The target is small ubiquitin-related modifier 1-B, a tetrapod member of the SUMO family.

Target sequence: MSDQEAKPSSEDLGDKKEGGDYIKLKVIGQDSSEIHFKVKMTTHLKKLKESYCQRQGVPMNSLRFLFEGQRISDHQTPKELGMEEEDVIEVYQEQTGGHSTI

The starting binder is a 90-residue helical minibinder: SNMTKREIIDAFKDGYQPVLVEAMRKARKAKKPEEFDALIDVIEEIADMHIAAAERILGIEGAQEVKNNAEMMRDDAIDDVRRLMAEALQ

The two are predicted to dock like this:
Amino acid sequence: MSDQEAKPSSEDLGDKKEGGDYIKLKVIGQDSSEIHFKVKMTTHLKKLKESYCQRQGVPMNSLRFLFEGQRISDHQTPKELGMEEEDVIEVYQEQTGGHSTI
Amino acid sequence: SNMTKREIIDAFKDGYQPVLVEAMRKARKAKKPEEFDALIDVIEEIADMHIAAAERILGIEGAQEVKNNAEMMRDDAIDDVRRLMAEALQ
């Protein structure tokens, strides 16, 4: 159905994007530590969250990751969030006291 | 002229990226299962080589950031290659 999309258009634009698919993001913890990640603009940020949690030795659900004050969901990508090179992700402890600790 | 530890870490991380960019270029044009399998093998092999080189220069603990980053980039790229393979073979 999207067959007309066979845009045989000479759009071999791979040249323009191939060298710049990744950006560096700075992940800053509450201890002021700074860890840098290279991610694709289309990477689900779950991978960054998992890598960070693995490095810190903590469960995935123990931390929340914020970009410009907004919580990052696992399926979101740098592209969807408008992230750019050198952008900062802040990490905080997940709040557990307000609900069901029992 | 001596690089700081931070600069060395960043250089290793930067050095793996071009391999992945080229692998993805090839994956977007691949049509046969064995082409995709070969790209996955290259992605894995180069990640291992980068990590080993970083460990030799920075030590096991000093290279941890390089290793974690390479493994994340490797896994993401492999996921993408497999997605492209599924699309091409469907």

The site on the target combines strand residues (Y22, K24 and E34 through K40), loop residues such as T43, and a helix carrying K47, L48, S51 and R55. The binder covers this lysine-rich surface with its first and third helices. Every structure here is a computed model of the complex, and every binding outcome is a prediction drawn from those models rather than a measurement. Each mutant is compared with the working design, meaning the best one so far.

With R25K and M72W together, the binder is less likely to bind, by the model. Its R25 has no steady target contact, whereas M72 lies against target F37, V39, K47, L48 and S51. The mutant cannot be placed reliably. Tryptophan may be too bulky for that patch, though the two mutations are not tested separately.

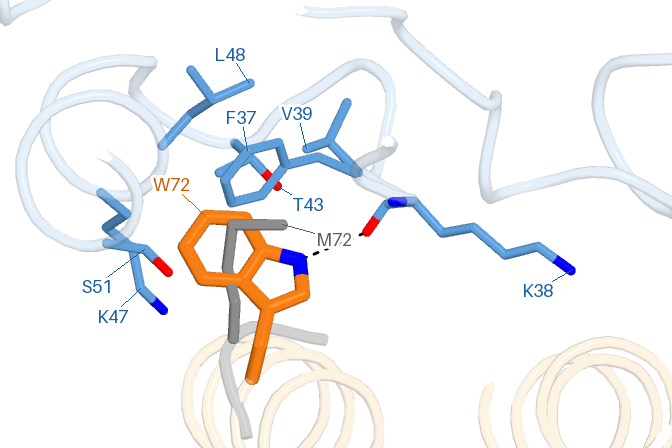
M72W with target F37, K38, V39, K47 and L48; in close-ups the old side chain is gray, the new one orange and the target's residues blue. These views use one predicted model apiece and draw its polar contacts as dashes; the discussion ignores those that don't recur across predictions.

N69D, in helix 3, sharply decreases predicted affinity. The asparagine rests against target K38, and the aspartate version yields no trustworthy complex. An acid beside a lysine sounds attractive, but aspartate costs more to strip of water and cannot donate a side-chain hydrogen bond, either of which could matter here.

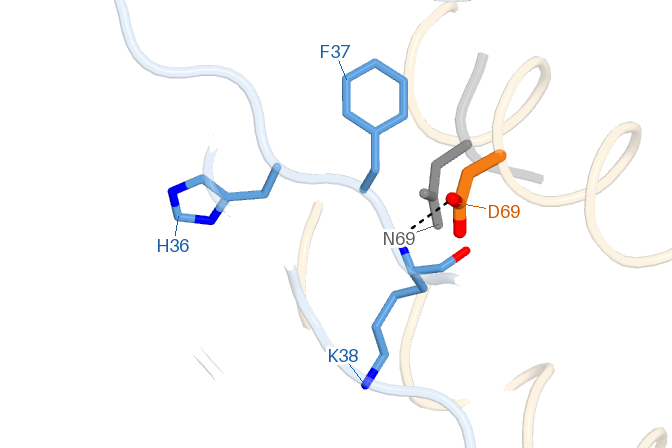
N69D beside target H36, F37 and K38.

V21D, in helix 1, weakens the modelled interaction. Valine contacts target Y22, as do binder Q17, L20 and M73. The mutant's placement is uncertain, but a likely explanation is that a charged group makes a poor substitute for hydrocarbon against an aromatic ring.

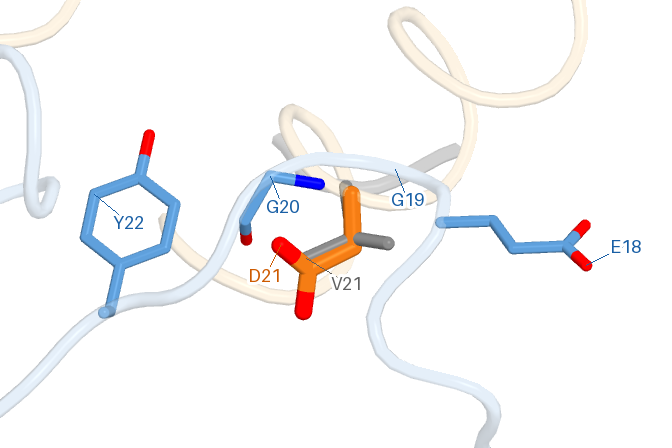
V21D with target E18, G19, G20 and Y22.

The pair D14L and E65L is computed to be strongly unfavorable. Binder D14 forms a salt bridge with target K38, while E65 leans on target I35 and hydrogen-bonds to the backbone of H36. Leucine can make neither polar interaction, and no dependable binding mode emerges. Either loss, or both, could be responsible.

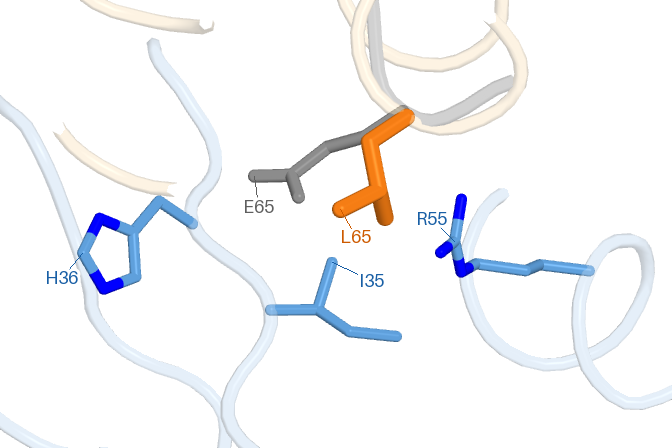
E65L, laid onto the earlier design's pose, with target I35, H36 and R55.

When V21N is combined with Q64E, the modelled interface deteriorates. Beforehand, binder V21 touches target Y22 and Q64 only grazes target R55; afterwards the arrangement is too uncertain to read. Another polar replacement for V21 fits the idea that Y22 prefers a nonpolar neighbour, although this pair cannot assign the blame.

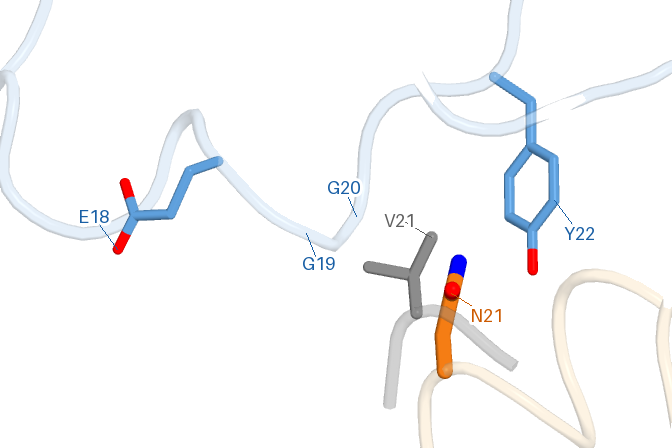
V21N near target E18, G19, G20 and Y22.

M72D makes the binder far less likely to bind, by the model. Methionine covers the hydrophobic side chains of target F37, V39 and L48, and the mutant finds no convincing fit. Burying a short, charged side chain there probably costs more than nearby target K47 could repay.

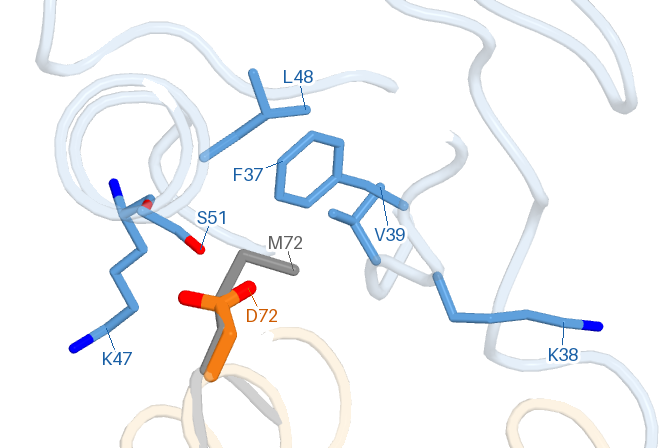
M72D, laid onto the earlier design's pose, with target F37, V39, K47, L48 and S51.

Predicted affinity decreases with M72I. Isoleucine keeps the position facing target F37, V39 and L48 hydrophobic, yet the complex is not modelled with confidence. Shape seems to count too: isoleucine branches right next to the backbone and may not reach into the patch as methionine does. The starting sequence is still the working design.

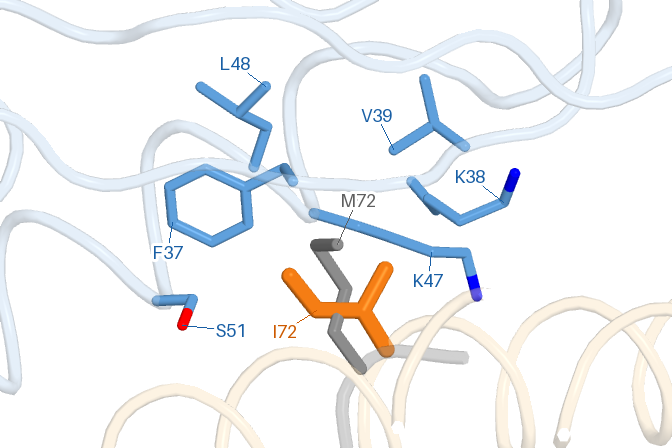
M72I facing target F37, V39, K47, L48 and S51.

With Q64E and N68L together, predicted affinity increases greatly. The old residues hardly reach the target, Q64 brushing R55 and N68 brushing S51 and R55. Now E64 lies along target R55 and forms a salt bridge with it, while L68 contacts target F37 and R55. Arginine offers both a charged tip and a hydrocarbon stem, so an acid and a leucine plausibly complement it. Neither mutation is tested alone, and both enter the working design.

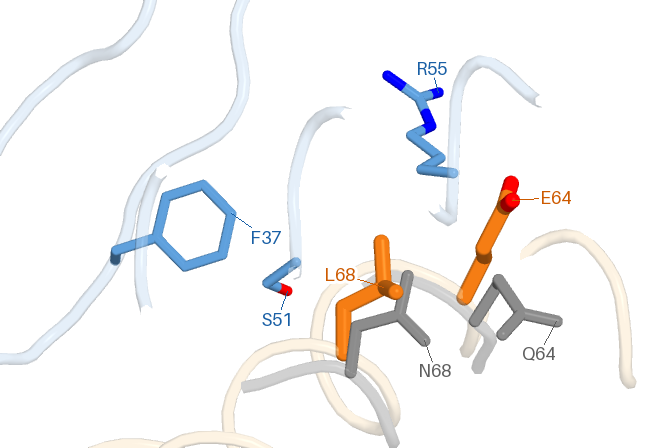
N68L and Q64E with target F37, S51 and R55.

Q17D is computed to be unfavorable. In the working design, Q17 sits against target Y22 and hydrogen-bonds to target K38. Aspartate keeps the Y22 contact and makes a salt bridge with K38, so the contacts do not explain the decline. One possibility is that K38, already paired with binder D14, has little to gain from another acid.

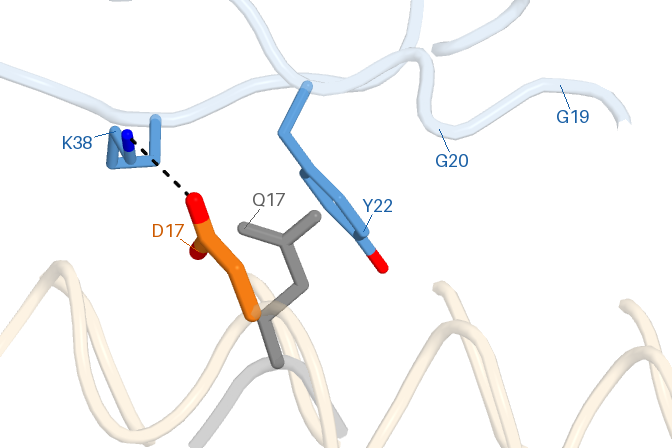
Q17D with target G19, G20, Y22 and K38.

The modelled interface improves with M72L. Leucine touches the same target residues as the methionine it replaces, F37, V39, K47 and L48, and elsewhere binder R28 picks up a contact with target E18. The gain may come from fit: leucine is nonpolar, smaller than tryptophan, less flexible than methionine and more at home in a helix than isoleucine. L72 is carried forward.

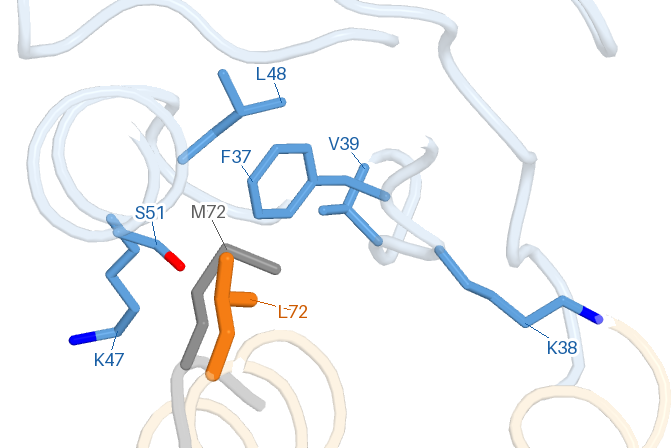
M72L against target F37, V39, K47, L48 and S51.

Combining L68F with D76T makes the modelled interaction much weaker. In the working design, L68 contacts target Q54 and R55, while D76 hydrogen-bonds to target T43 and rests against T43 and K47. No reliable complex is obtained for the mutant. The larger ring may crowd the target helix, or threonine may lack the charge and reach of aspartate; the effects cannot be separated.

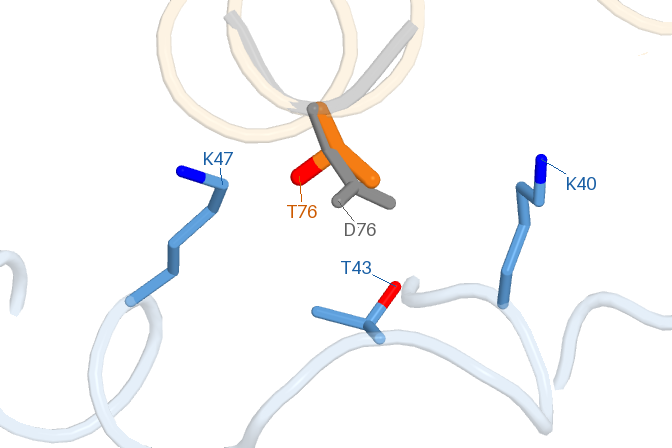
D76T, laid onto the earlier design's pose, with target K40, T43 and K47.

E65Y brings a large decrease in predicted affinity. Tyrosine still touches target I35 and adds both packing and a hydrogen bond with target R55, but glutamate's hydrogen bond to the H36 backbone is gone. The contact between binder R28 and target E18 also disappears. The bond to the target strand appears to be worth more than the new side-chain contacts.

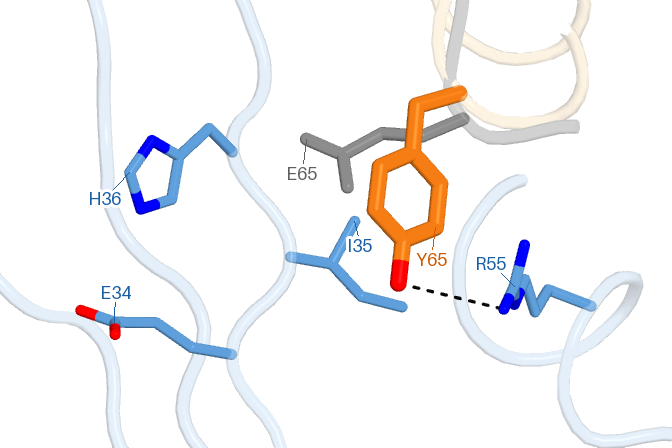
E65Y with target E34, I35, H36 and R55.

M3R leaves predicted affinity essentially unchanged. This position lies in a loop near the binder's N terminus, where neither methionine nor arginine makes a lasting contact with the target. The working design keeps M3.

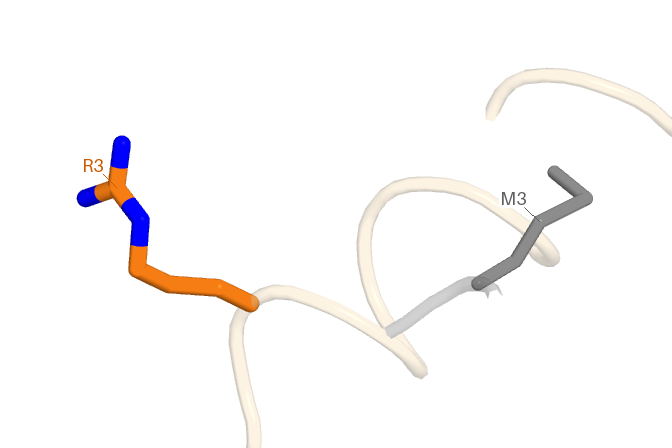
M3R, with the old binder laid onto the new pose and no target residue close enough to draw.

With K13A, in helix 1, the modelled interaction gets stronger. Lysine hydrogen-bonds to the backbone of target H36, and alanine gives that up to sit against target K38. Meanwhile binder D10 gains a hydrogen bond to H36 and Q17 gains packing against K38, although R28 loses target E18. Removing a long, positive side chain from beside a positive surface may let its neighbours settle in. A13 joins the working design.

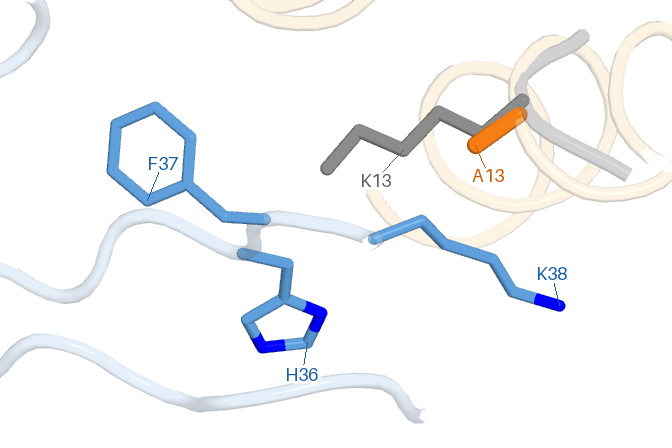
K13A beside target H36, F37 and K38.

M73W is computed to be highly unfavorable. Methionine spans target Y22 and K38, whereas tryptophan keeps K38, bonds to its backbone and loses Y22. Helix 3 gains contacts with target I35 and H36, but in helix 1, R6 loses its bond to the target E34 backbone and D10 loses its links to K24 and H36. This suggests that the big ring shifts the binder at the expense of helix 1.

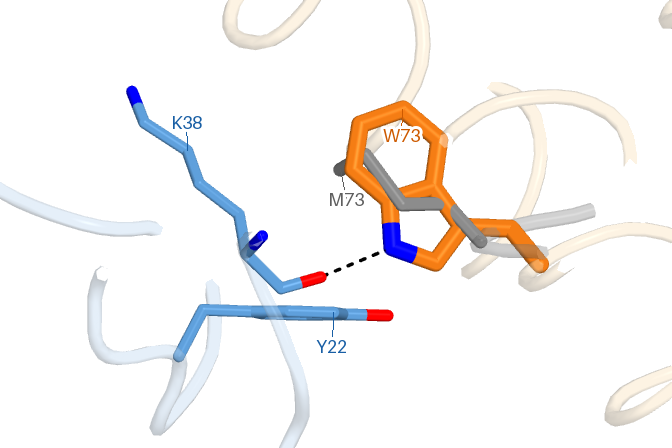
M73W with target Y22 and K38.

The modelled interface deteriorates severely with D76G plus D79S. These remove the binder's D76 side chain, which hydrogen-bonds to target T43, and the D79 charge that pairs with target K47. The mutant has no well-defined position on the target. Losing two acids opposite a basic patch is a plausible cause, and glycine may also loosen helix 3.

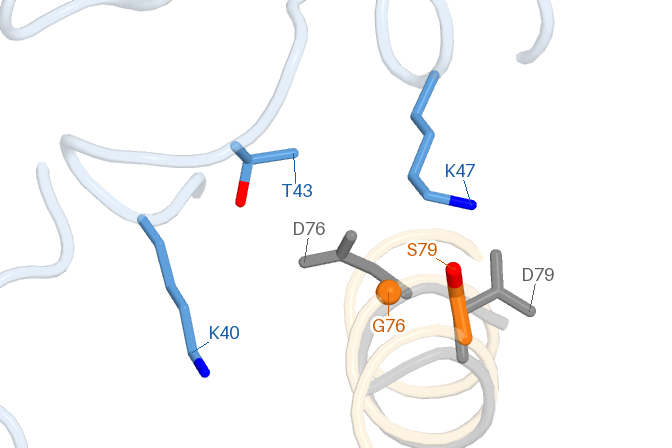
D76G and D79S with target K40, T43 and K47.

E65M leaves the binder much less likely to bind, by the model. Methionine contacts target I35 and R55 but lacks glutamate's hydrogen bond to the H36 backbone. Binder R6 also loses its bond to H36, and Q17 its packing against K38. As with tyrosine, and with leucine in the double mutant, the missing carboxylate is the likely common thread.

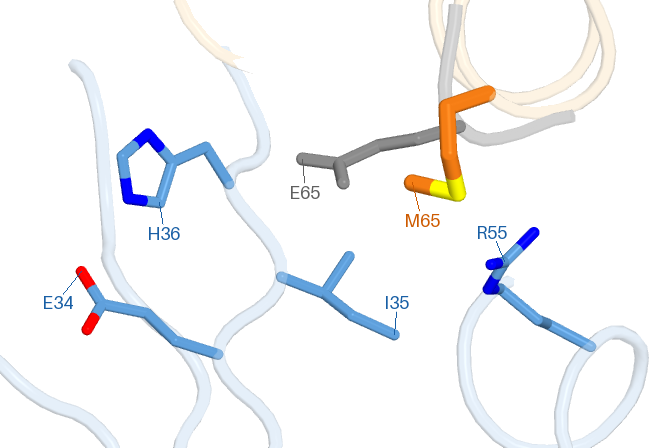
E65M with target E34, I35, H36 and R55.

The best design in the series carries K13A, Q64E, N68L and M72L. Its complex is modelled with confidence, and its predicted affinity is far above that of the start.

Final sequence: SNMTKREIIDAFADGYQPVLVEAMRKARKAKKPEEFDALIDVIEEIADMHIAAAERILGIEGAEEVKLNAELMRDDAIDDVRRLMAEALQ

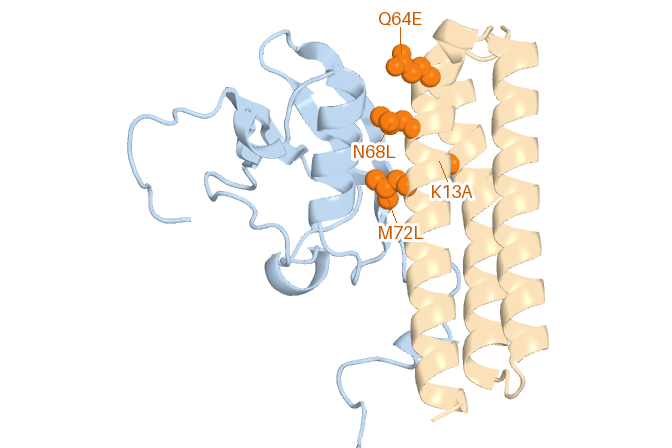
The whole final complex, with the target pale blue, the binder pale orange and the side chains that differ from the start as orange spheres.

For this target, the predictions favor a hydrophobic centre built from medium-sized side chains. On the binder, that means leucine at 72 against target F37, V39 and L48, leucine at 68 against F37, S51 and R55, and L20, V21 and M73 around target Y22. E64 accompanies L68, but its salt bridge to R55 is not among the final contacts, so its own contribution is uncertain.

Around that centre, they favor well-placed acids: binder D10, D14, D79 and D80 pair with target K24, K38, K47 and K40, respectively. Hydrogen bonds complete the interface, from binder E65 to the H36 backbone, N69 to the K38 backbone, D76 to T43, and R6 to H36 and the E34 backbone. Near target K38, a small alanine at binder position 13 and neutral amides at 17 and 69 fare best among the residues tried.

The predictions argue against tryptophan at binder positions 72 or 73, isoleucine or aspartate at 72, polar residues at 21, and trading E65 or the tested pair D76 and D79 for uncharged side chains. They also warn against adding acids just because the target surface is basic, since aspartate at 17 or 69 lowers predicted affinity even with a lysine right beside it.